# A nanobody against a bacterial transcriptional regulator

Our target is a transcriptional regulator from Gammaproteobacteria: MRNSTASQKKQSKGSSGNWHRADIVAALHKRGLTLASLSRSHGLAPRTLNNALERHYPRAERIIAGALDTIPETLWPERYELKTGQKSK

Our starting nanobody, numbered sequentially along its chain, is: EVQLVESGGGLVQPGRSLTLSCAASGFTFRYAALGWYRQAPGKQRELVAAIDFDGTIYADSVKGRFTISRDNAKNSIYLQMNSLRPEDTALYYCARGVILNGGLRASYWGQGTQVTVSS

Co-folded model of the target and the binder:
């Protein structure tokens, strides 16, 4: 019989790959948030934050990441590989 | 775990200034939304000011007198309170949450620091 303990950890999201858009939306929903509600609260059109799910959009990424208690580089590491480089500090 | 530690409260005379500090830990600070609430005796807790990476919010009663700021290097926010009045007397709380509906929906709270404005 197999027992999975991986459900307690988000190791797949901590790897080198971007979070799946479904995982981002679910994480917001667990906090009582939607992309539309965050958009409106920052003075943006309701669908504006959805663009960050499709392509690099730094302001939208920062809003989403802040709402999830993290940074954009954690959610979208592939988008930041070259521009975020290592800050050698 | 999230920790918010307020400091800088005290007893001051009307018209004077005071700076509150809140040191945050246990979460990624850079894009977080944080703010200050206050609760006077017999009153409900009310938002005073909030800040995220993108902007600030102030209660009407403090606008022009209080300034919220953040220092990402120190994982801290500050509240500069000028022209203090007796009605500013309250327990001031640092809070963390999400900017929503023109305010801060707080999920985490500090223990508070007392500000008393009296002669």
């Amino acid at each position: 019989m197999r027992n999975s303990t991986a459900s307690q950890k988000k190791q797949s999201k901590g790897s080198s790959g971007n979070w799946h858009r479904a995982d981002i939306v679910a994480a917001l929903h667990k906090r009582g948030l939607t992309l539309a509600s965050l958009s409106r609260s920052h003075g943006l059109a309701p669908r504006t934050l959805n663009n960050a799910l499709e392509r690099h959009y730094p302001r939208a990424e920062r809003i989403i990441a802040g709402a999830l208690d993290t940074i954009p580089e954690t959610l979208w590491p592939e988008r930041y590989e070259l521009k975020t480089g290592q800050k050698s500090k | 775990e999230v920790q918010l530690v307020e400091s800088g409260g005290g007893l001051v005379q009307p018209g004077r200034s005071l700076t509150l500090s809140c040191a945050a830990s246990g979460f990624t600070f850079r894009y977080a939304a944080l703010g200050w609430y206050r609760q006077a005796p017999g009153k409900q807790r009310e938002l005073v000011a909030a800040i995220d990476f993108d902007g600030t919010i102030y209660a009407d009663s403090v606008k022009g007198r209080f300034t919220i700021s953040r220092d990402n290097a120190k994982n801290s926010i500050y509240l500069q309170m000028n022209s203090l009045r007796p009605e500013d007397t309250a327990l001031y709380y640092c809070a963390r949450g999400v900017i929503l509906n023109g305010g801060l929906r707080a999920s985490y709270w500090g223990q508070g620091t007392q500000v008393t404005v009296s002669s």

Every structure here, and every rise, fall or tie in binding, is computed rather than measured.

## The surface around target H42 and R62

We begin with two binder changes, F53→I and L100→I. F53 rests against target R62 and I63, and L100 against target L33 and S37. Once both are made, the predicted interaction is badly undermined, and the binder cannot be placed reliably. Isoleucine branches close to the backbone and may fit poorly at either site. The starting design remains our best so far, the incumbent.

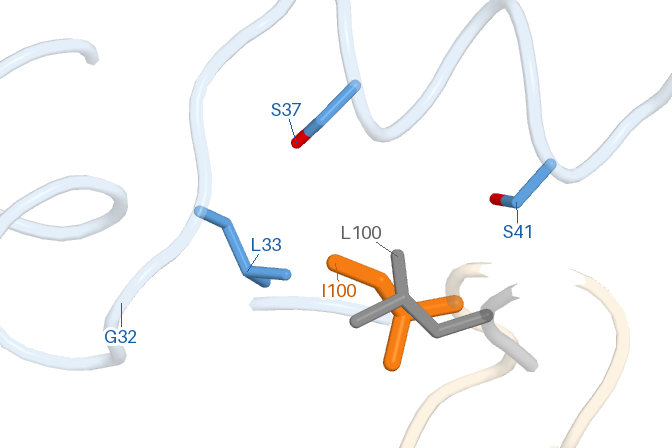
L100→I beside target G32, L33, S37 and S41, with the old side chain gray, the new one orange and target residues blue. These views use one predicted model apiece and draw its polar contacts as dashes; the text follows the consensus of the predictions, so the two can differ.

Binder D52 hydrogen-bonds to target H42. Introduce D52→N and what you get is an improvement in predicted binding. Asparagine keeps the hydrogen bond, so the benefit may come from shedding a negative charge close to the binder's own D54. This design becomes the incumbent.

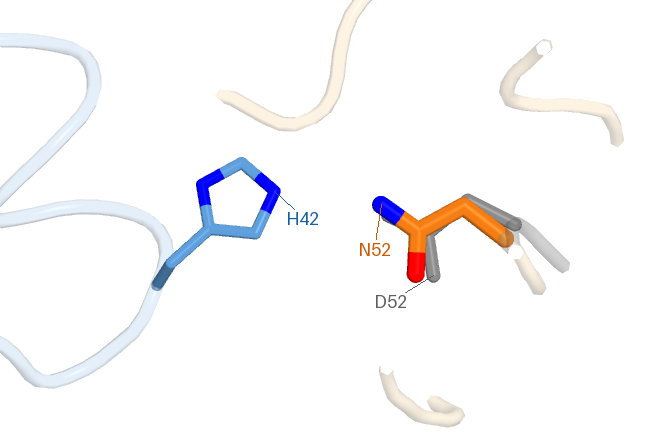
D52→N beside target H42.

Now take Y31→K, which replaces a ring lying against target R62, I71 and P72. The binder with this change is a far weaker predicted hit than the incumbent, with no dependable placement. Lysine's positive charge may be unwelcome beside target R62. We keep the tyrosine.

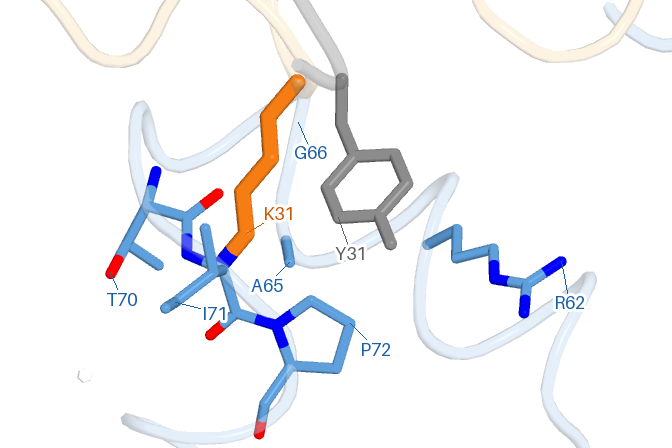
Y31→K laid onto the earlier pose, near target R62, I71 and P72.

Next come I99→E and N101→G. Binder I99 touches target H42, while N101 has a backbone hydrogen bond with target S41. The computed outcome, against the incumbent, is a heavy loss, and no clear binding arrangement emerges. A charge at a nonpolar contact could be responsible, as could a loop loosened by glycine.

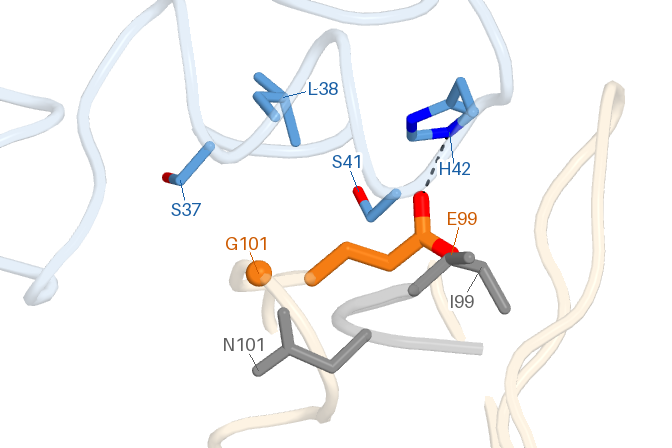
I99→E and N101→G near target S37, L38, S41 and H42.

Consider G55→L with N101→D. Binder G55 has no lasting contact, and N101 has that bond with target S41. For this pair, predicted binding goes up. L55 now leans on target H42, and D101 preserves the backbone bond. The added packing is a plausible reason, though we cannot separate the changes. Both join N52 in the new incumbent.

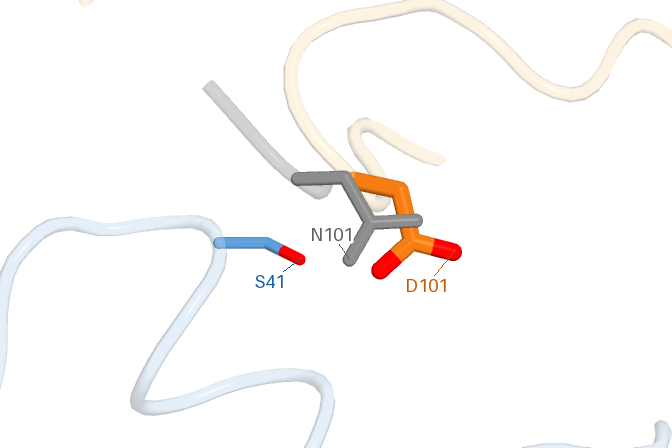
N101→D beside target S41.

## CDR3 and the salt bridges

I99→F enlarges another binder side chain touching target H42. Once it is made, the modelled interaction is greatly weakened. Phenylalanine still touches that histidine, so the contacts alone do not explain the drop. Isoleucine stays.

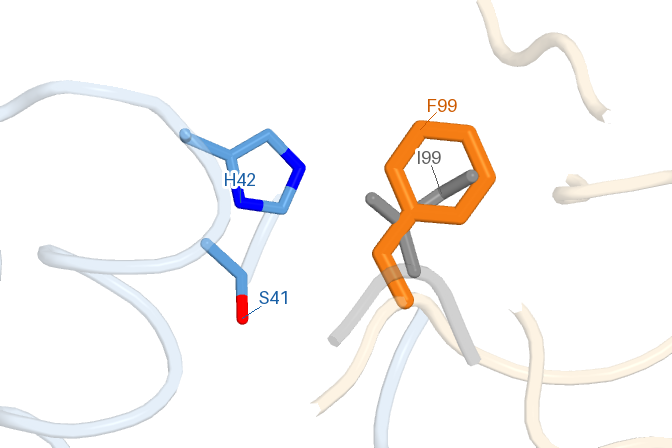
I99→F beside target S41 and H42.

Binder D101 has its backbone bond with target S41, and binder R105 hydrogen-bonds to the backbone of target R31. Introduce D101→Q and R105→W, and you get a steep decline in predicted binding, with no trustworthy model of the complex. Tryptophan may be unable to replace arginine's bond, but either change could do the damage.

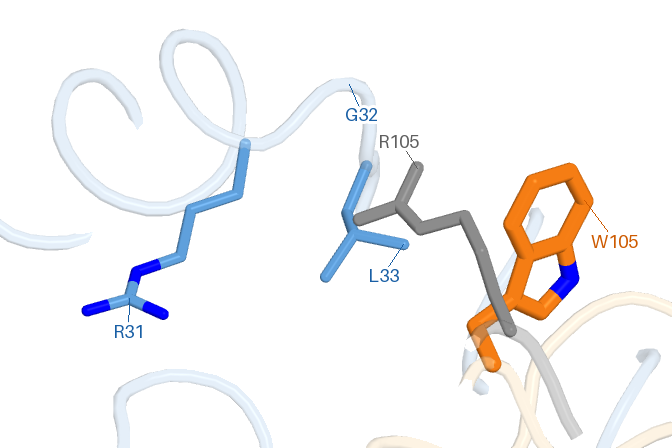
R105→W near target R31, G32 and L33.

R30→E reverses the charge of a binder residue that forms a salt bridge with target E73. This binder is expected to be a much weaker hit than the incumbent. E30 finds no stable partner; elsewhere, binder D54 stops packing against target H42, while binder I99 picks up target S41. Repulsion from target E73 is a likely cause.

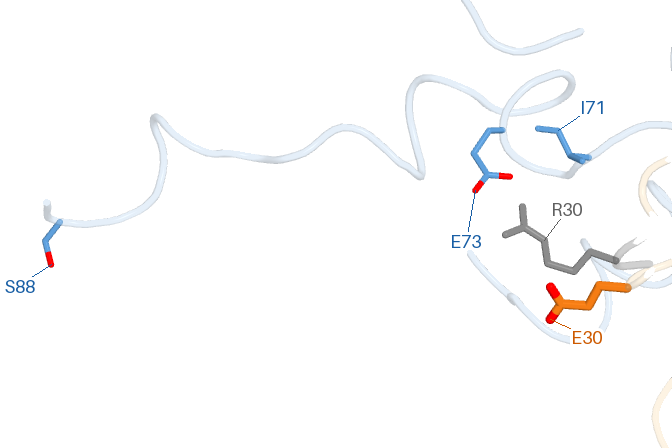
R30→E with target I71, E73 and S88.

Now we combine R96→K and I99→D. Binder R96 pairs with the negative charge of target D69, and I99 sits against target H42. Compared with the incumbent, the predicted outcome is a large loss, and the binder's position becomes uncertain. Lysine conserves the charge, so aspartate is chemically the harsher change, but this design isolates neither.

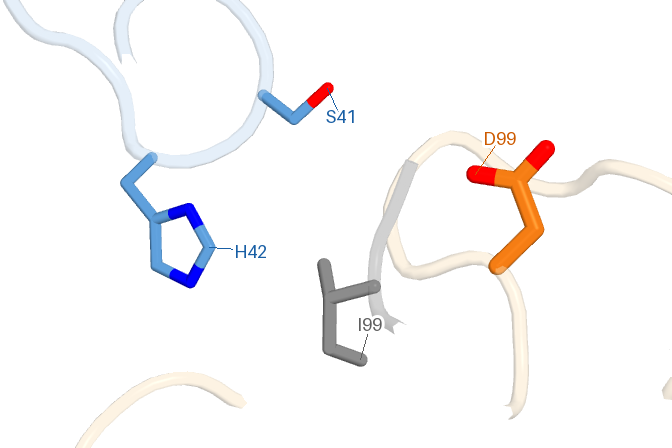
I99→D laid onto the earlier pose, beside target S41 and H42.

Here is D101→Q alone, at the backbone bond with target S41. The verdict: computed binding goes sharply down, with no convincing placement. So this change is harmful even without R105→W. Although the contact involves backbone, a short polar side chain may help shape the loop that makes it.

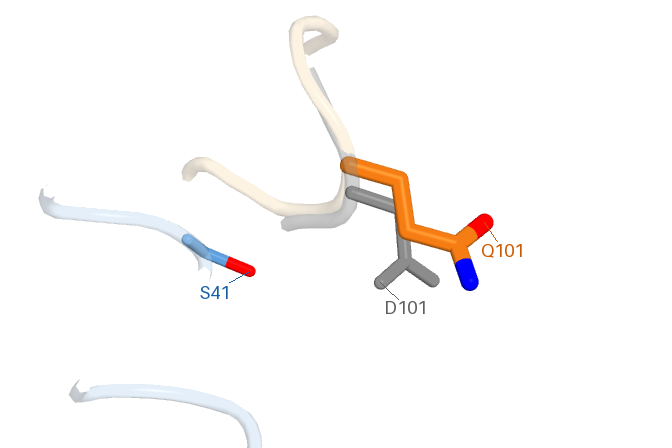
D101→Q beside target S41.

## CDR1 and the patch at target L33

We turn to Y31→Q with R96→K. The tyrosine covers target R62, I71 and P72, and the arginine bridges to target D69. Once both are replaced, the predicted interaction is about as strong as the incumbent's.

Q31 keeps those neighbors and hydrogen-bonds to target R62, while K96 retains the salt bridge. Binder F53 gains contact with target R59, and binder R30 gains a backbone hydrogen bond with target R62, though their like charges draw close. Gains and costs may cancel. This also points suspicion toward I99→D in the earlier pair. The incumbent stays.

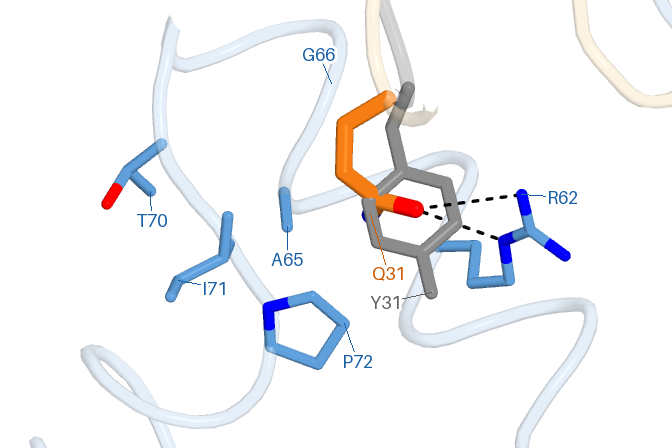
Y31→Q near target R62, I71 and P72.

Binder L100 lies against target L33 and S37. Introduce L100→S and you get a large fall in predicted binding. Serine only grazes target L33, S37 and S41. Binder G102 gains a backbone bond with target S41, and binder R105 shifts its bond from the backbone of target R31 to that of G32. Apparently these cannot replace leucine's nonpolar bulk.

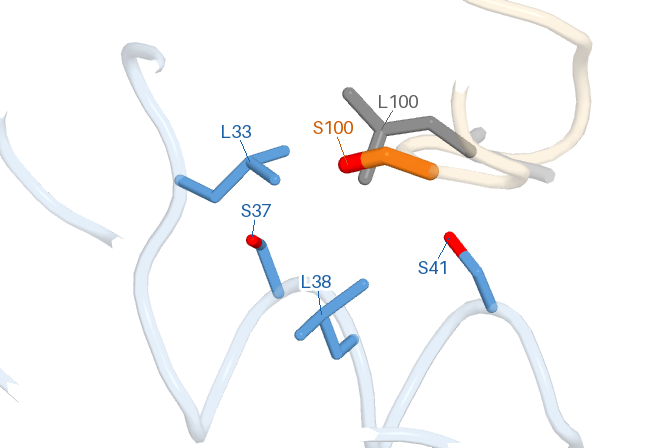
L100→S near target L33, S37, L38 and S41.

The next design has Y31→R, at the contact with target R62, I71 and P72, and Y108→V, at a position with no regular target partner. This binder is a far weaker computed hit than the incumbent. Binder R31 keeps only target I71, which binder T28 no longer touches. As with lysine, positive charge near target R62 is suspect, though Y108→V may contribute.

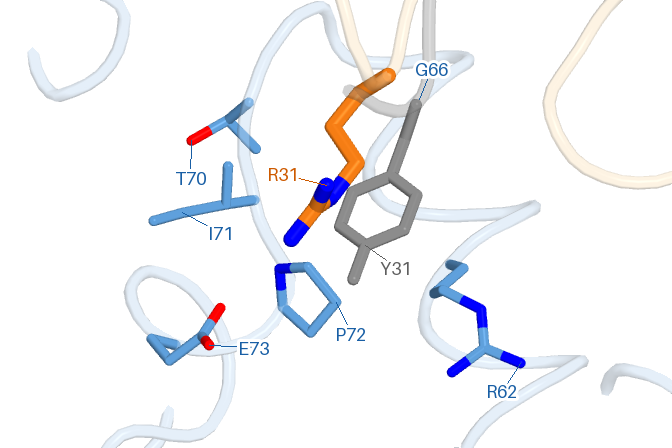
Y31→R near target R62, I71 and P72.

Now R30→E comes with L100→I, changing the binder's partners for target E73 and for target L33 and S37. Against the incumbent, the predicted outcome is a major loss. I100 keeps leucine's contacts and adds target L38, but E30 is disengaged and binder D54 again loses its packing with target H42. The charge reversal could account for this, so isoleucine's own effect remains unclear.

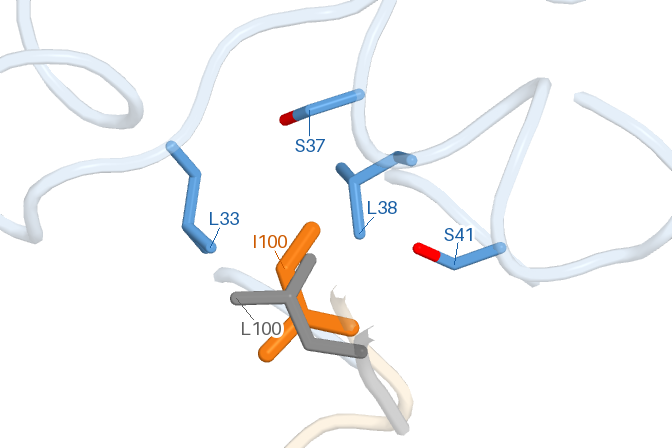
L100→I near target L33, S37, L38 and S41.

## From target S41 across to I71

Take L34→M with N52→D. Binder L34 makes no sustained target contact, and N52 hydrogen-bonds to target H42. On this pair, modelled binding goes far down, and no reliable complex emerges. That agrees with the earlier preference for asparagine, although methionine might also disturb the nanobody's core.

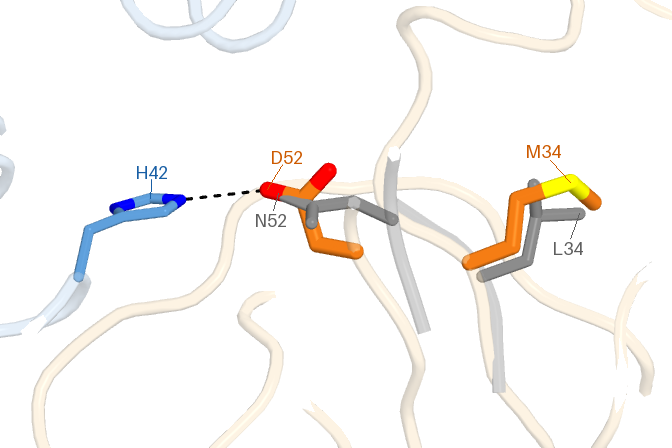
N52→D and L34→M, with target H42.

D101→L puts a nonpolar side chain at the backbone bond with target S41. Once it is made, the predicted interaction is severely undermined, leaving the binder without a clear position. With glutamine also faring poorly, we can infer that this loop prefers the short polar shape of aspartate or asparagine.

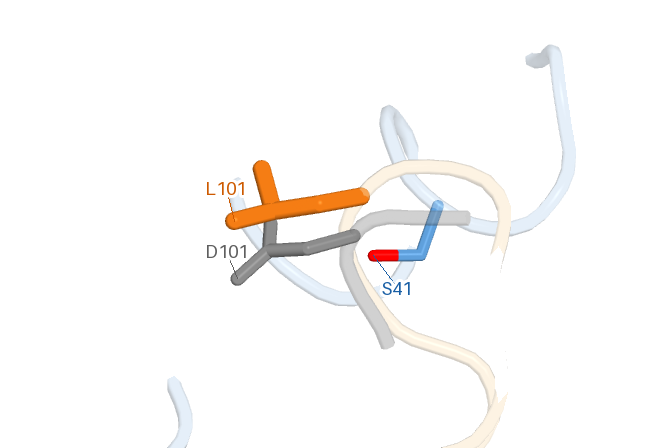
D101→L beside target S41.

Binder Y31 contacts target R62, I71 and P72, and binder F53 contacts target R62 and I63. Introduce Y31→Q and F53→E, and you get a deep decline in expected binding.

E53 forms a salt bridge with target R62, while Q31 touches that arginine and bonds to the backbone of target T70. Binder N52 adds contacts with target S41 and H42. But binder R30 nears the like charge of target R62, and binder L100 and D101 lose target S37 and S41, respectively. Since Y31→Q is tolerated in another pairing, the new salt bridge is probably a poor trade for phenylalanine's packing.

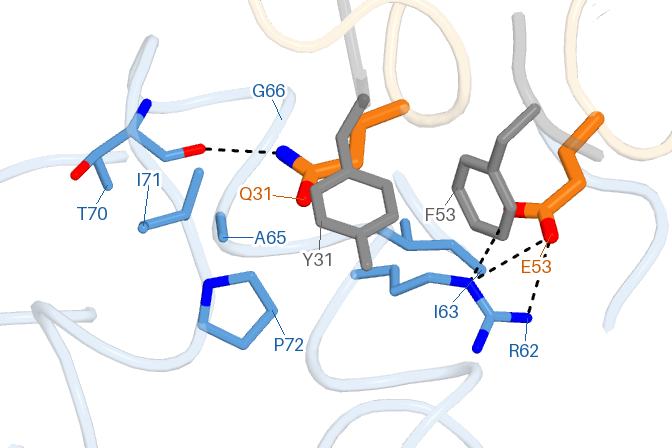
Y31→Q and F53→E near target R62, I63, T70, I71 and P72.

Next are T28→I and A33→G. In the incumbent, T28 touches target I71, and A33 has no consistent target contact. The binder with both is a stronger predicted hit. I28 spans target T70 and I71, G33 still has no steady partner, and binder R105 adds a bond to the backbone of target G32. More nonpolar surface, a loop adjustment, or both may help. This becomes the incumbent.

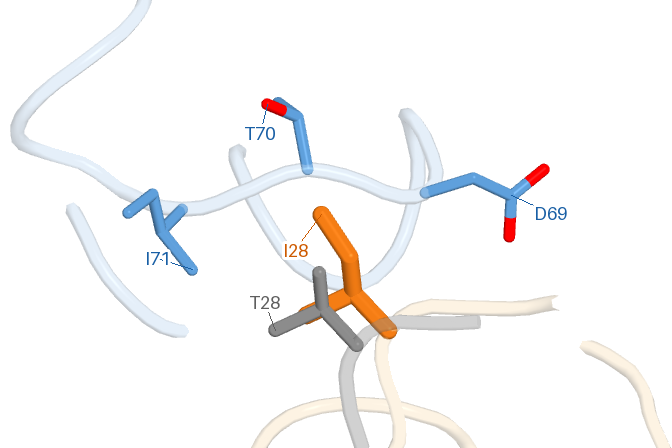
T28→I near target D69, T70 and I71.

Now consider D54→N with R96→S. Binder D54 touches target H42 and forms a salt bridge with target R59, while R96 bridges to target D69. Relative to the incumbent, the computed outcome is a large loss, with no credible placement. Removing both charge pairs probably explains it, though we cannot apportion the cost.

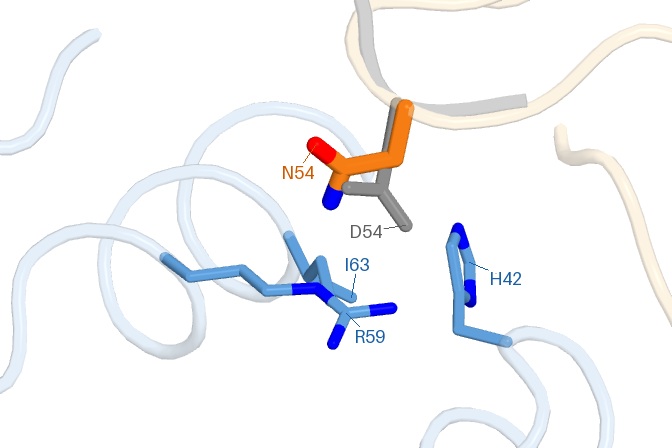
D54→N laid onto the earlier pose, near target H42, R59 and I63.

## The whole interface

The best design carries T28→I, A33→G, D52→N, G55→L and N101→D. It is predicted to bind far better than the start, through a confidently modelled interface.

Its sequence is: EVQLVESGGGLVQPGRSLTLSCAASGFIFRYAGLGWYRQAPGKQRELVAAINFDLTIYADSVKGRFTISRDNAKNSIYLQMNSLRPEDTALYYCARGVILDGGLRASYWGQGTQVTVSS

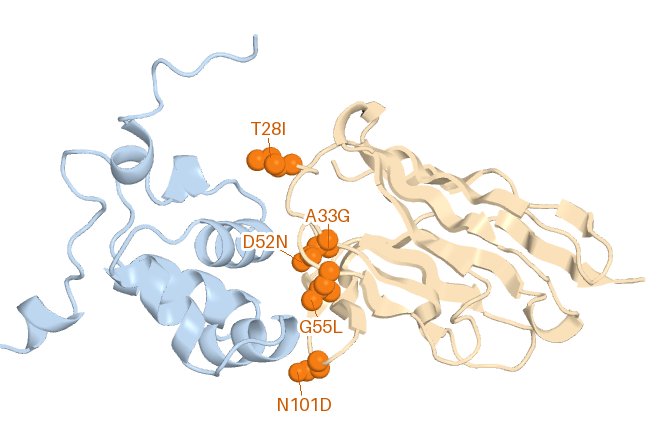
The final complex, with the target pale blue, the binder pale orange and side chains that differ from the start as orange spheres.

So what does this target want? The predictions favor nonpolar packing from all three binder loops. In CDR1, I28 meets target T70 and I71, and Y31 covers target R62, I71 and P72, where glutamine also serves alongside R96→K. In CDR2, F53 meets target R62 and I63, and L55 meets target H42. In CDR3, V98 and L100 cover target L33, while I99 adjoins target H42.

Around that packing, they favor a neutral amide at binder 52 for target H42, a short polar residue at 101 by target S41, and arginine at 105 for the backbone of target R31 and G32. They also favor keeping an acid at 54 opposite target R59 and a base at 96 opposite target D69.

On the binder, they argue against positive charge at 31, phenylalanine at 99, serine at 100, and glutamine or leucine at 101. Glutamate at 30 is also disfavored, even though R30's salt bridge is not among the final design's contacts. Acids at 53 and 99 look unpromising too, but that evidence comes only from paired changes.